# A nanobody against a head-to-tail stopper

The binder covers a stretch of β-strand on the head-to-tail stopper from Eubacteriales, along with an adjoining acidic turn and a short serine- and glycine-containing loop. It is a 124-residue nanobody that reaches this surface mainly through CDR3, with a smaller contact from CDR1. Every structure and binding change described here is predicted by computation, not observed in an experiment.

Target sequence: MLGADKTVTITHFGYDSDTDTDVEITRTLRGCSWYGKNKASAGATGLHPVRVYQCRIPEEAVSGSPLEIATGDKITCGDITATVLDWHDNRGRPSPHWYVEAS

Starting nanobody: QVQLVESGGGSVQAGGSLRLSCAASGSIISEGTMAWFRQAPGKGREGVAVISTTPRYADAVKGRFTISQDNAKNTLYLQMNSLKPEDTAMYYCAAVDLIIKGIRPDQEKLLDYWGQGTQVTVSS

Predicted structure:
């Protein structure tokens, strides 16, 4: 699989009902693919480029605690940190994975 | 799976010191959250110390106990100084494969992996 040698982290901001506290939880995920591209985005003065990152997390990267992803989570690969915009559970595909899009 | 094995327990007179070790498998020390818990006979298990990005301690042990880790040896430590008879307990190493920023020693339910314990006995 192309580019599937990346280690990414996802930081999830949530609420832990068992302890009634806000939490910041960071998960380390190995064997991911990570690539970026520019997309056009509408602004007040017209279209302009926005950097979008696409990450595929293989199902075998997740052990122990279940993977939690939400819009607004942070995802980091190397020196780049982006905010999760969307995600899909692709574990029914021939190469089972989660797909994450962030900007 | 994460394996945790405690060692370093024993008997000591009050005022003495002991250092507990917890040998861990995998990358749990560098990529997770580690903790020490203890359970005295006839009592519930209580948190002693936890470390994720910074260490935090139960009030009863602040200033006497120090939690630390050695990533190269994949080992968690608990340095226990100025020991008191009320520190007598079975001490457990515990962990989760997540970095939980701001975790407190009393948040036992956030920890998934547990060792089998090492006994510490402090005589007066």
């Amino acid at each position: 699989m192309l580019g599937a040698d990346k280690t990414v982290t996802i930081t999830h901001f949530g609420y832990d009902s068992d302890t009634d506290t806000d939490v910041e939880i960071t998960r380390t995920l190995r064997g991911c693919s990570w690539y970026g591209k520019n997309k056009a985005s509408a602004g007040a003065t017209g279209l302009h480029p926005v950097r979008v990152y696409q990450c595929r997390i293989p199902e075998e990267a997740v052990s122990g605690s279940p993977l939690e992803i939400a819009t607004g989570d942070k995802i980091t690969c190397g020196d780049i940190t982006a905010t999760v915009l969307d995600w899909h559970d692709n574990r029914g595909r021939p190469s089972p994975h989660w797909y994450v899009e962030a900007s | 799976q994460v394996q945790l094995v405690e060692s370093g327990g024993g008997s000591v007179q009050a005022g003495g010191s002991l250092r507990l070790s917890c040998a861990a498998s995998g990358s749990i020390i560098s990529e997770g959250t580690m903790a020490w818990f203890r359970q005295a006979p006839g009592k519930g298990r209580e948190g002693v110390a936890v470390i994720s990005t910074t260490p935090r301690y139960a009030d009863a042990v602040k200033g006497r106990f120090t939690i630390s880790q050695d990533n190269a040896k994949n080992t968690l430590y608990l340095q226990m100084n100025s020991l008191k008879p009320e520190d007598t307990a079975m001490y457990y190493c515990a962990a989760v494969d997540l970095i939980i920023k701001g975790i407190r020693p009393d948040q036992e339910k956030l920890l998934d992996y547990w060792g089998q314990g090492t006994q510490v006995t402090v005589s007066s």

Residues are numbered sequentially along each chain, not by an antibody scheme. All swaps are in the binder. Each trial is built on and compared with the reference, the best design up to that point.

## The strand from E24 to R30

The first trial is I99→T, in CDR3, and the variant's affinity is estimated to be lower than that of the reference. Binder I99 makes a backbone-to-backbone hydrogen bond with target T26, whereas the threonine variant cannot be placed reliably on the target. Threonine has the same backbone groups, so that bond does not explain the loss. The more hydrophobic isoleucine may help hold the loop in shape.

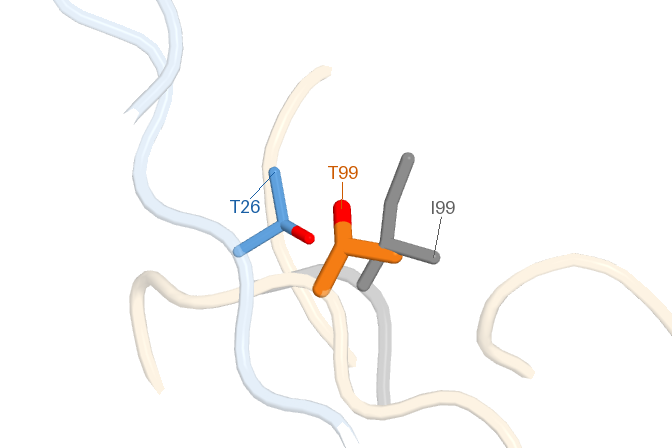
The I99→T swap beside target T26, with the old side chain in gray, the new one in orange and target residues in blue. Only one of the repeated predictions is pictured each time, with dashes for its possible hydrogen bonds; some don't hold up in repeat predictions, and the text doesn't count them.

Introduced into CDR1, E31→N is a major setback for predicted binding. Binder E31 rests against target T28 and forms a salt bridge with R30. With asparagine, the position of the whole nanobody becomes uncertain. The swap shortens the side chain and removes its charge, and the missing partner for the arginine is a likely cause.

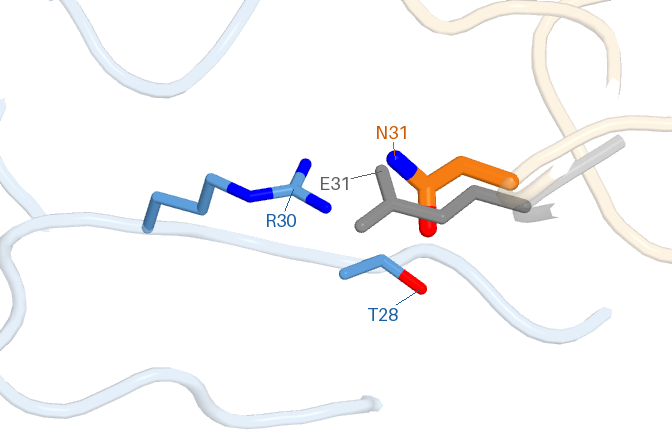
The E31→N swap with target T28 and R30.

Together, the CDR3 swaps D97→M, I100→N and R104→N probably impair binding severely. In the reference, binder I100 lies against target I25, while D97 only grazes R27 and the S63–S65 loop, and R104 grazes T19 and T21. No dependable binding geometry emerges for the variant. Putting a polar amide against isoleucine could be costly, but the blame cannot be assigned to one swap.

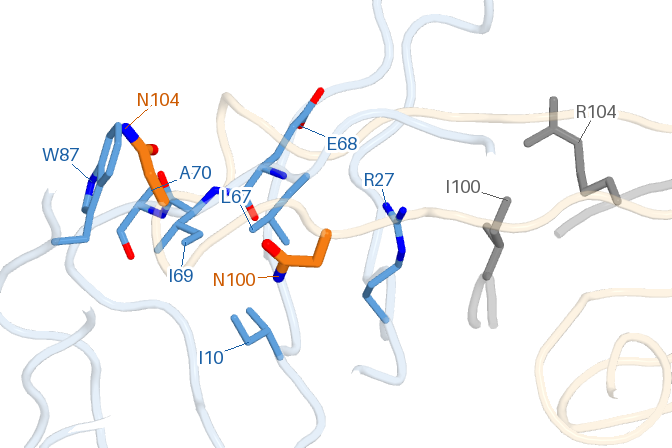
The I100→N and R104→N swaps, with the variant overlaid on the earlier design's pose and target residues including R27, L67, E68 and I69.

With K101→R, the modelled complex seems about as tightly bound as before. Binder K101 lies against target E24 and shares a backbone hydrogen bond with it. Arginine keeps that bond and forms a salt bridge with E24, to no clear benefit, so either long, basic side chain appears to serve. The starting design remains the reference.

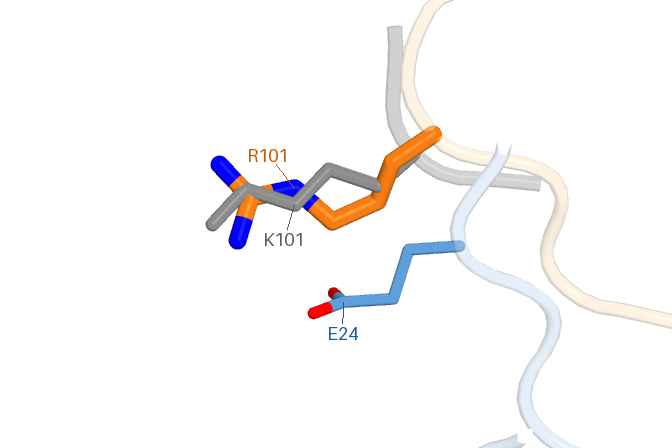
The K101→R swap with target E24.

## The flanks: D16, R27 and the S63–S65 loop

Think of L110→A, in CDR3, as a neutral swap for predicted binding. Binder L110 only brushes target D16, and alanine makes no lasting contact. Binder I100 also loses its packing against target I25, without evident cost. The leucine seems to contribute little, and the reference is unchanged.

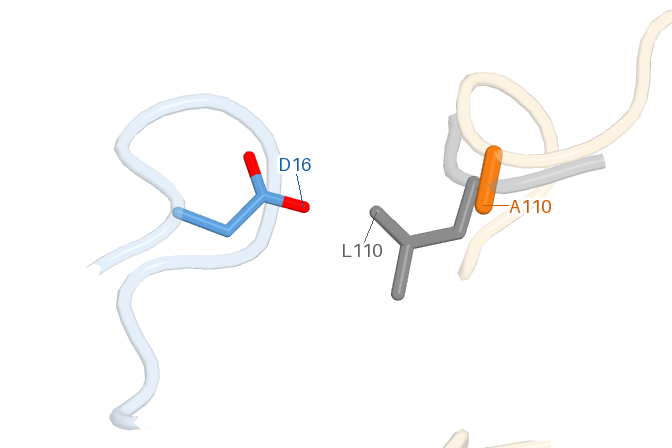
The L110→A swap with target D16.

Computed binding after D97→E is about the same. Binder D97 sits at the fringe of target R27 and the S63–S65 loop. The longer glutamate hydrogen-bonds to S63, and binder D112 gains a bond to the backbone of target S65. Such exposed bonds compete with water, which may be why they bring no clear gain. The swap is not kept.

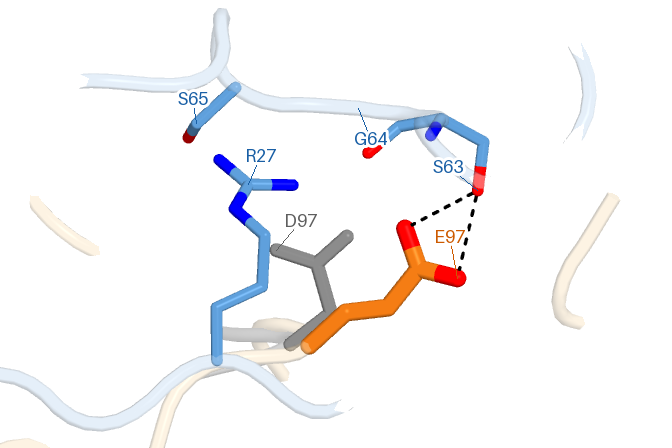
The D97→E swap with target R27, S63, G64 and S65.

For L98→A, the next position along CDR3, affinity is estimated to be higher than that of the reference. Leucine touches target I25 and R27, while alanine touches only R27. Elsewhere, hydrogen bonds appear from binder D97 to target S63, from D112 to the backbone of S65, and from Y113 to the backbone of G64. The smaller side chain plausibly lets CDR3 settle closer to that loop. This variant becomes the reference.

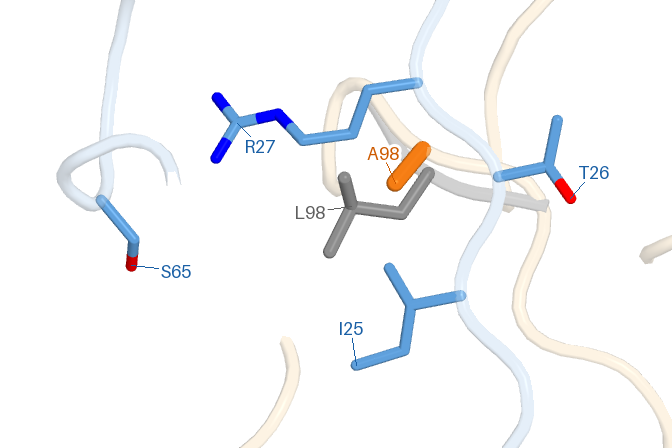
The L98→A swap with target I25, T26, R27 and S65.

Introduced together, S27→Q, A98→L and Q107→P are a large setback for predicted binding. Binder position 27, in CDR1, stays at the margin of target R30. The restored leucine regains target I25, but binder D97 loses its bond to S63. Proline gives up the hydrogen bonds that binder Q107 makes to target D16 and T19, although binder R104 now leans on T19. Undoing the alanine probably accounts for some of the loss, and proline may add to it. The L98→A design stays in place.

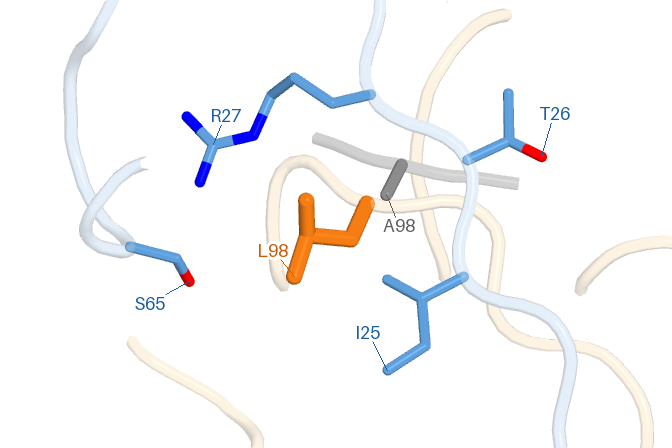
The A98→L swap with target I25, T26, R27 and S65.

The combination of E31→M, R104→H and D112→N probably impairs binding. Methionine lies against target T28 and R30 but cannot form the salt bridge. Histidine has no stable contact, and asparagine loses the hydrogen bonds that D112 makes to target S65. Binder Y113 also lets go of target G64, and new packing by I100 and Q107 evidently does not compensate. The result fits a need for an acid at binder position 31, without isolating it.

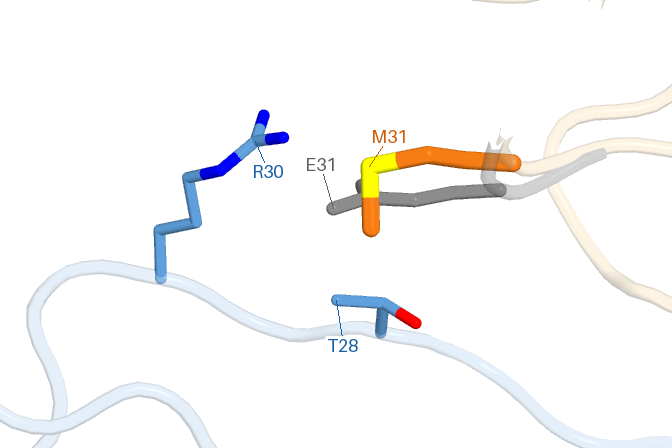
The E31→M swap with target T28 and R30.

With I100→Y, L110→N and Y113→Q, the modelled complex seems much more loosely bound. Tyrosine at position 100 still meets target I25, but asparagine loses leucine's light contact with D16. Glutamine fails to reproduce the hydrogen bonds from Y113 to target S63 and G64, and binder Q107 loses its bond to T19. Both flanks thus give up contacts, though each swap's share is unknown.

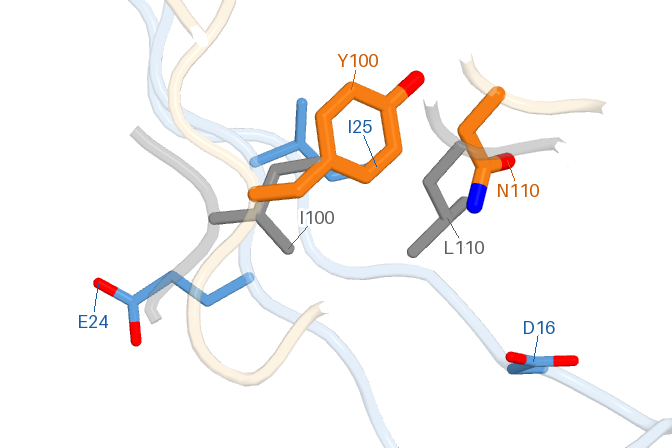
The I100→Y and L110→N swaps with target D16, E24 and I25.

Think of I100→K, Q107→Y and Y113→T together as a steep downgrade to predicted binding. The original binder residues engage target I25, the D16–T19 turn and the S63–S65 loop, respectively. The variant has no trustworthy placement, so its contacts cannot be read. A charge beside a hydrophobic residue, a bulky ring at the turn and a shorter reach toward the loop are all possible causes. The reference still carries only L98→A.

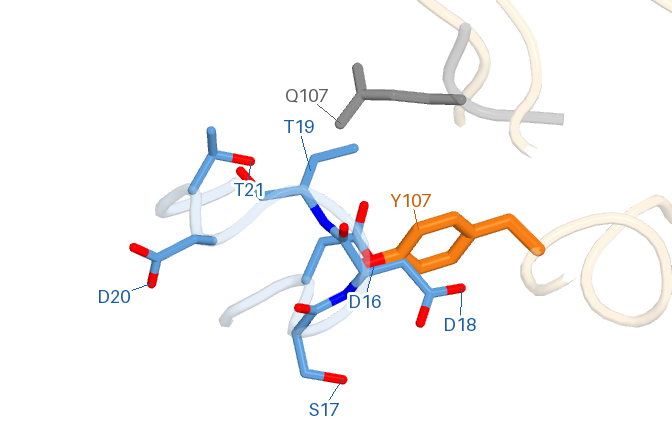
The Q107→Y swap, with the variant overlaid on the earlier design's pose and target residues D16 to T21.

## The D16–T19 turn and the outer contacts

Predicted binding after L110→F is stronger. Where leucine only skims target D16, phenylalanine packs against both D16 and V23, and binder I100 now reaches V23 as well. The ring appears to fill a space that leucine leaves open, which would also explain why trimming to alanine costs so little. F110 joins A98 in the reference.

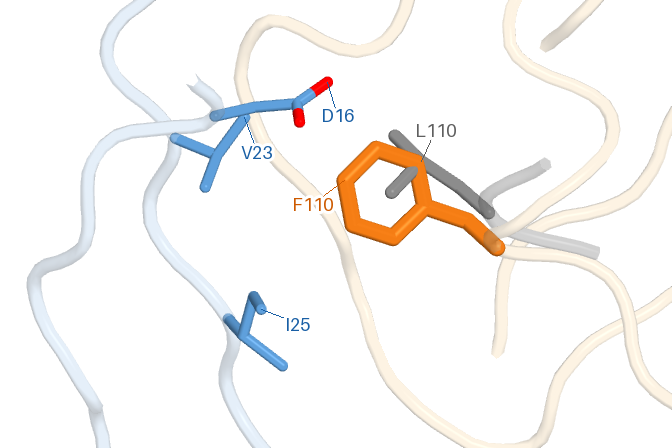
The L110→F swap with target D16, V23 and I25.

The K109→A variant's affinity is estimated to be lower than that of this reference. Binder K109, in CDR3, lies along target D16 and forms salt bridges with D16 and D18. Alanine retains only a faint contact with D18, and binder Q107 stops packing against target T19. The acidic turn seems to need a side chain long and polar enough to engage it, so lysine stays.

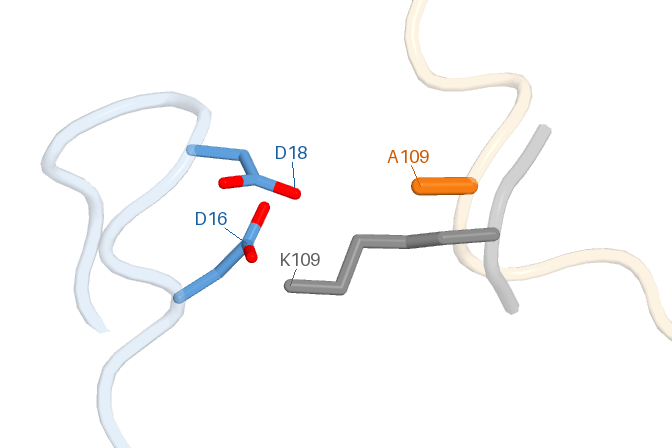
The K109→A swap with target D16 and D18.

Introduced as a set, I29→F, E31→D and D97→E are neutral for predicted binding and are not retained. Binder position 29, in CDR1, has no persistent target contact with either residue. Aspartate at 31 preserves the packing on target T28 and the salt bridge to R30, suggesting that charge matters more than length there. Glutamate at 97 keeps the bond to target S63 but exchanges a salt bridge with R27 for a backbone hydrogen bond. Binder Y113 loses its own bond to S63.

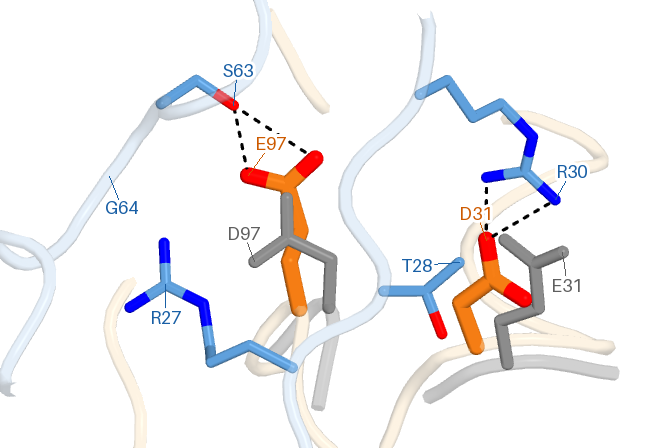
The D97→E and E31→D swaps with target R27, T28, R30, S63 and G64.

Together, R104→H, Q107→S and D112→L probably improve binding. Histidine packs against target T19, which arginine only grazes. Serine keeps glutamine's hydrogen bonds to D16 and T19, though not the one to T21. Leucine still lies against target G64 but gives up aspartate's bonds to S65.

Binder D97 shifts in turn, gaining a backbone hydrogen bond to target R27, contact with G64 and a bond to the backbone of S65. Both D97 and Y113 release target S63, and K109 loses its salt bridge with D18. Removing the acid at 112 may free D97 to take over at S65. However, D112→N and R104→H also occur in an earlier losing combination, and no swap here is tested alone. All three pass into the reference.

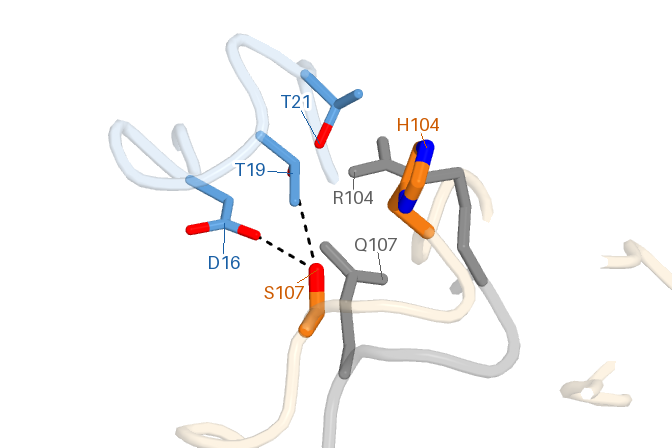
The Q107→S and R104→H swaps with target D16, T19 and T21.

With L112→I, the modelled complex seems about as tightly bound. Leucine rests on target G64, and isoleucine on both G64 and S65. This patch apparently accepts either branched hydrophobic shape, and the reference keeps leucine.

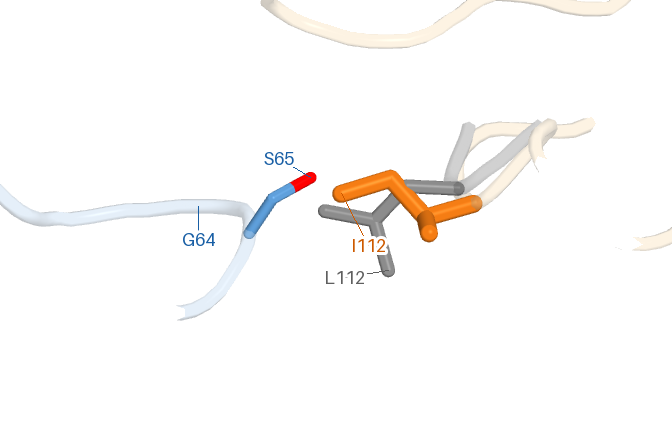
The L112→I swap with target G64 and S65.

Think of K109→H as a neutral swap for predicted binding. Lysine packs against target D16 and forms a salt bridge with it. Histidine lacks the bridge, but touches D16 and D18 and hydrogen-bonds to D18 through side chain and backbone. Binder E108 adds a backbone bond to D18. These bonds seem to make up for the lost charge pair, as alanine cannot. Lysine is retained.

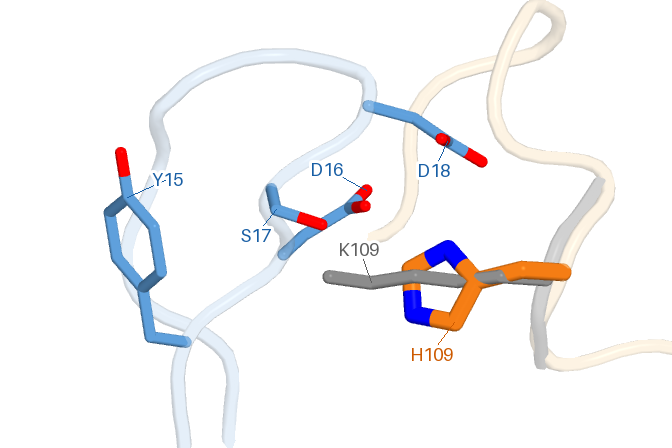
The K109→H swap with target Y15, D16, S17 and D18.

## The whole interface

The best design carries L98→A, R104→H, Q107→S, L110→F and D112→L. It is predicted to bind far better than the starting nanobody, and its interface is modelled with confidence.

Final nanobody: QVQLVESGGGSVQAGGSLRLSCAASGSIISEGTMAWFRQAPGKGREGVAVISTTPRYADAVKGRFTISQDNAKNTLYLQMNSLKPEDTAMYYCAAVDAIIKGIHPDSEKFLLYWGQGTQVTVSS

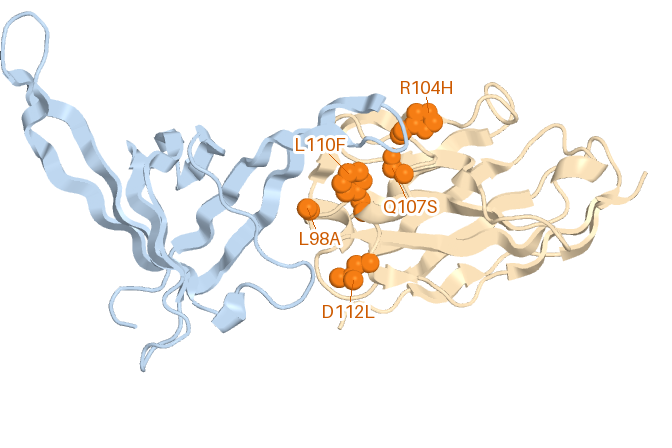
The final complex, with the target in pale blue, the binder in pale orange and side chains that differ from the start as orange spheres.

Along the strand, the predictions favor backbone pairing of binder positions 99 and 101 with target T26 and E24. They prefer isoleucine to threonine at 99 and accept lysine or arginine at 101. An acid at binder position 31 suits target R30, and an acid at 97 engages R27 and the S63–S65 loop. Position 98 does better with alanine than leucine, while phenylalanine at 110 joins I100 in covering target V23.

At the acidic turn, the predictions favor lysine or histidine at binder position 109. They also favor a combination of histidine at 104 against target T19, serine at 107 bonding to D16 and T19, and leucine or isoleucine at 112 against G64.

They argue against removing the charge at binder position 31 or cutting 109 back to alanine. Replacing I100 or Y113, or placing proline or tyrosine at 107, also looks risky, although that evidence comes only from combined swaps.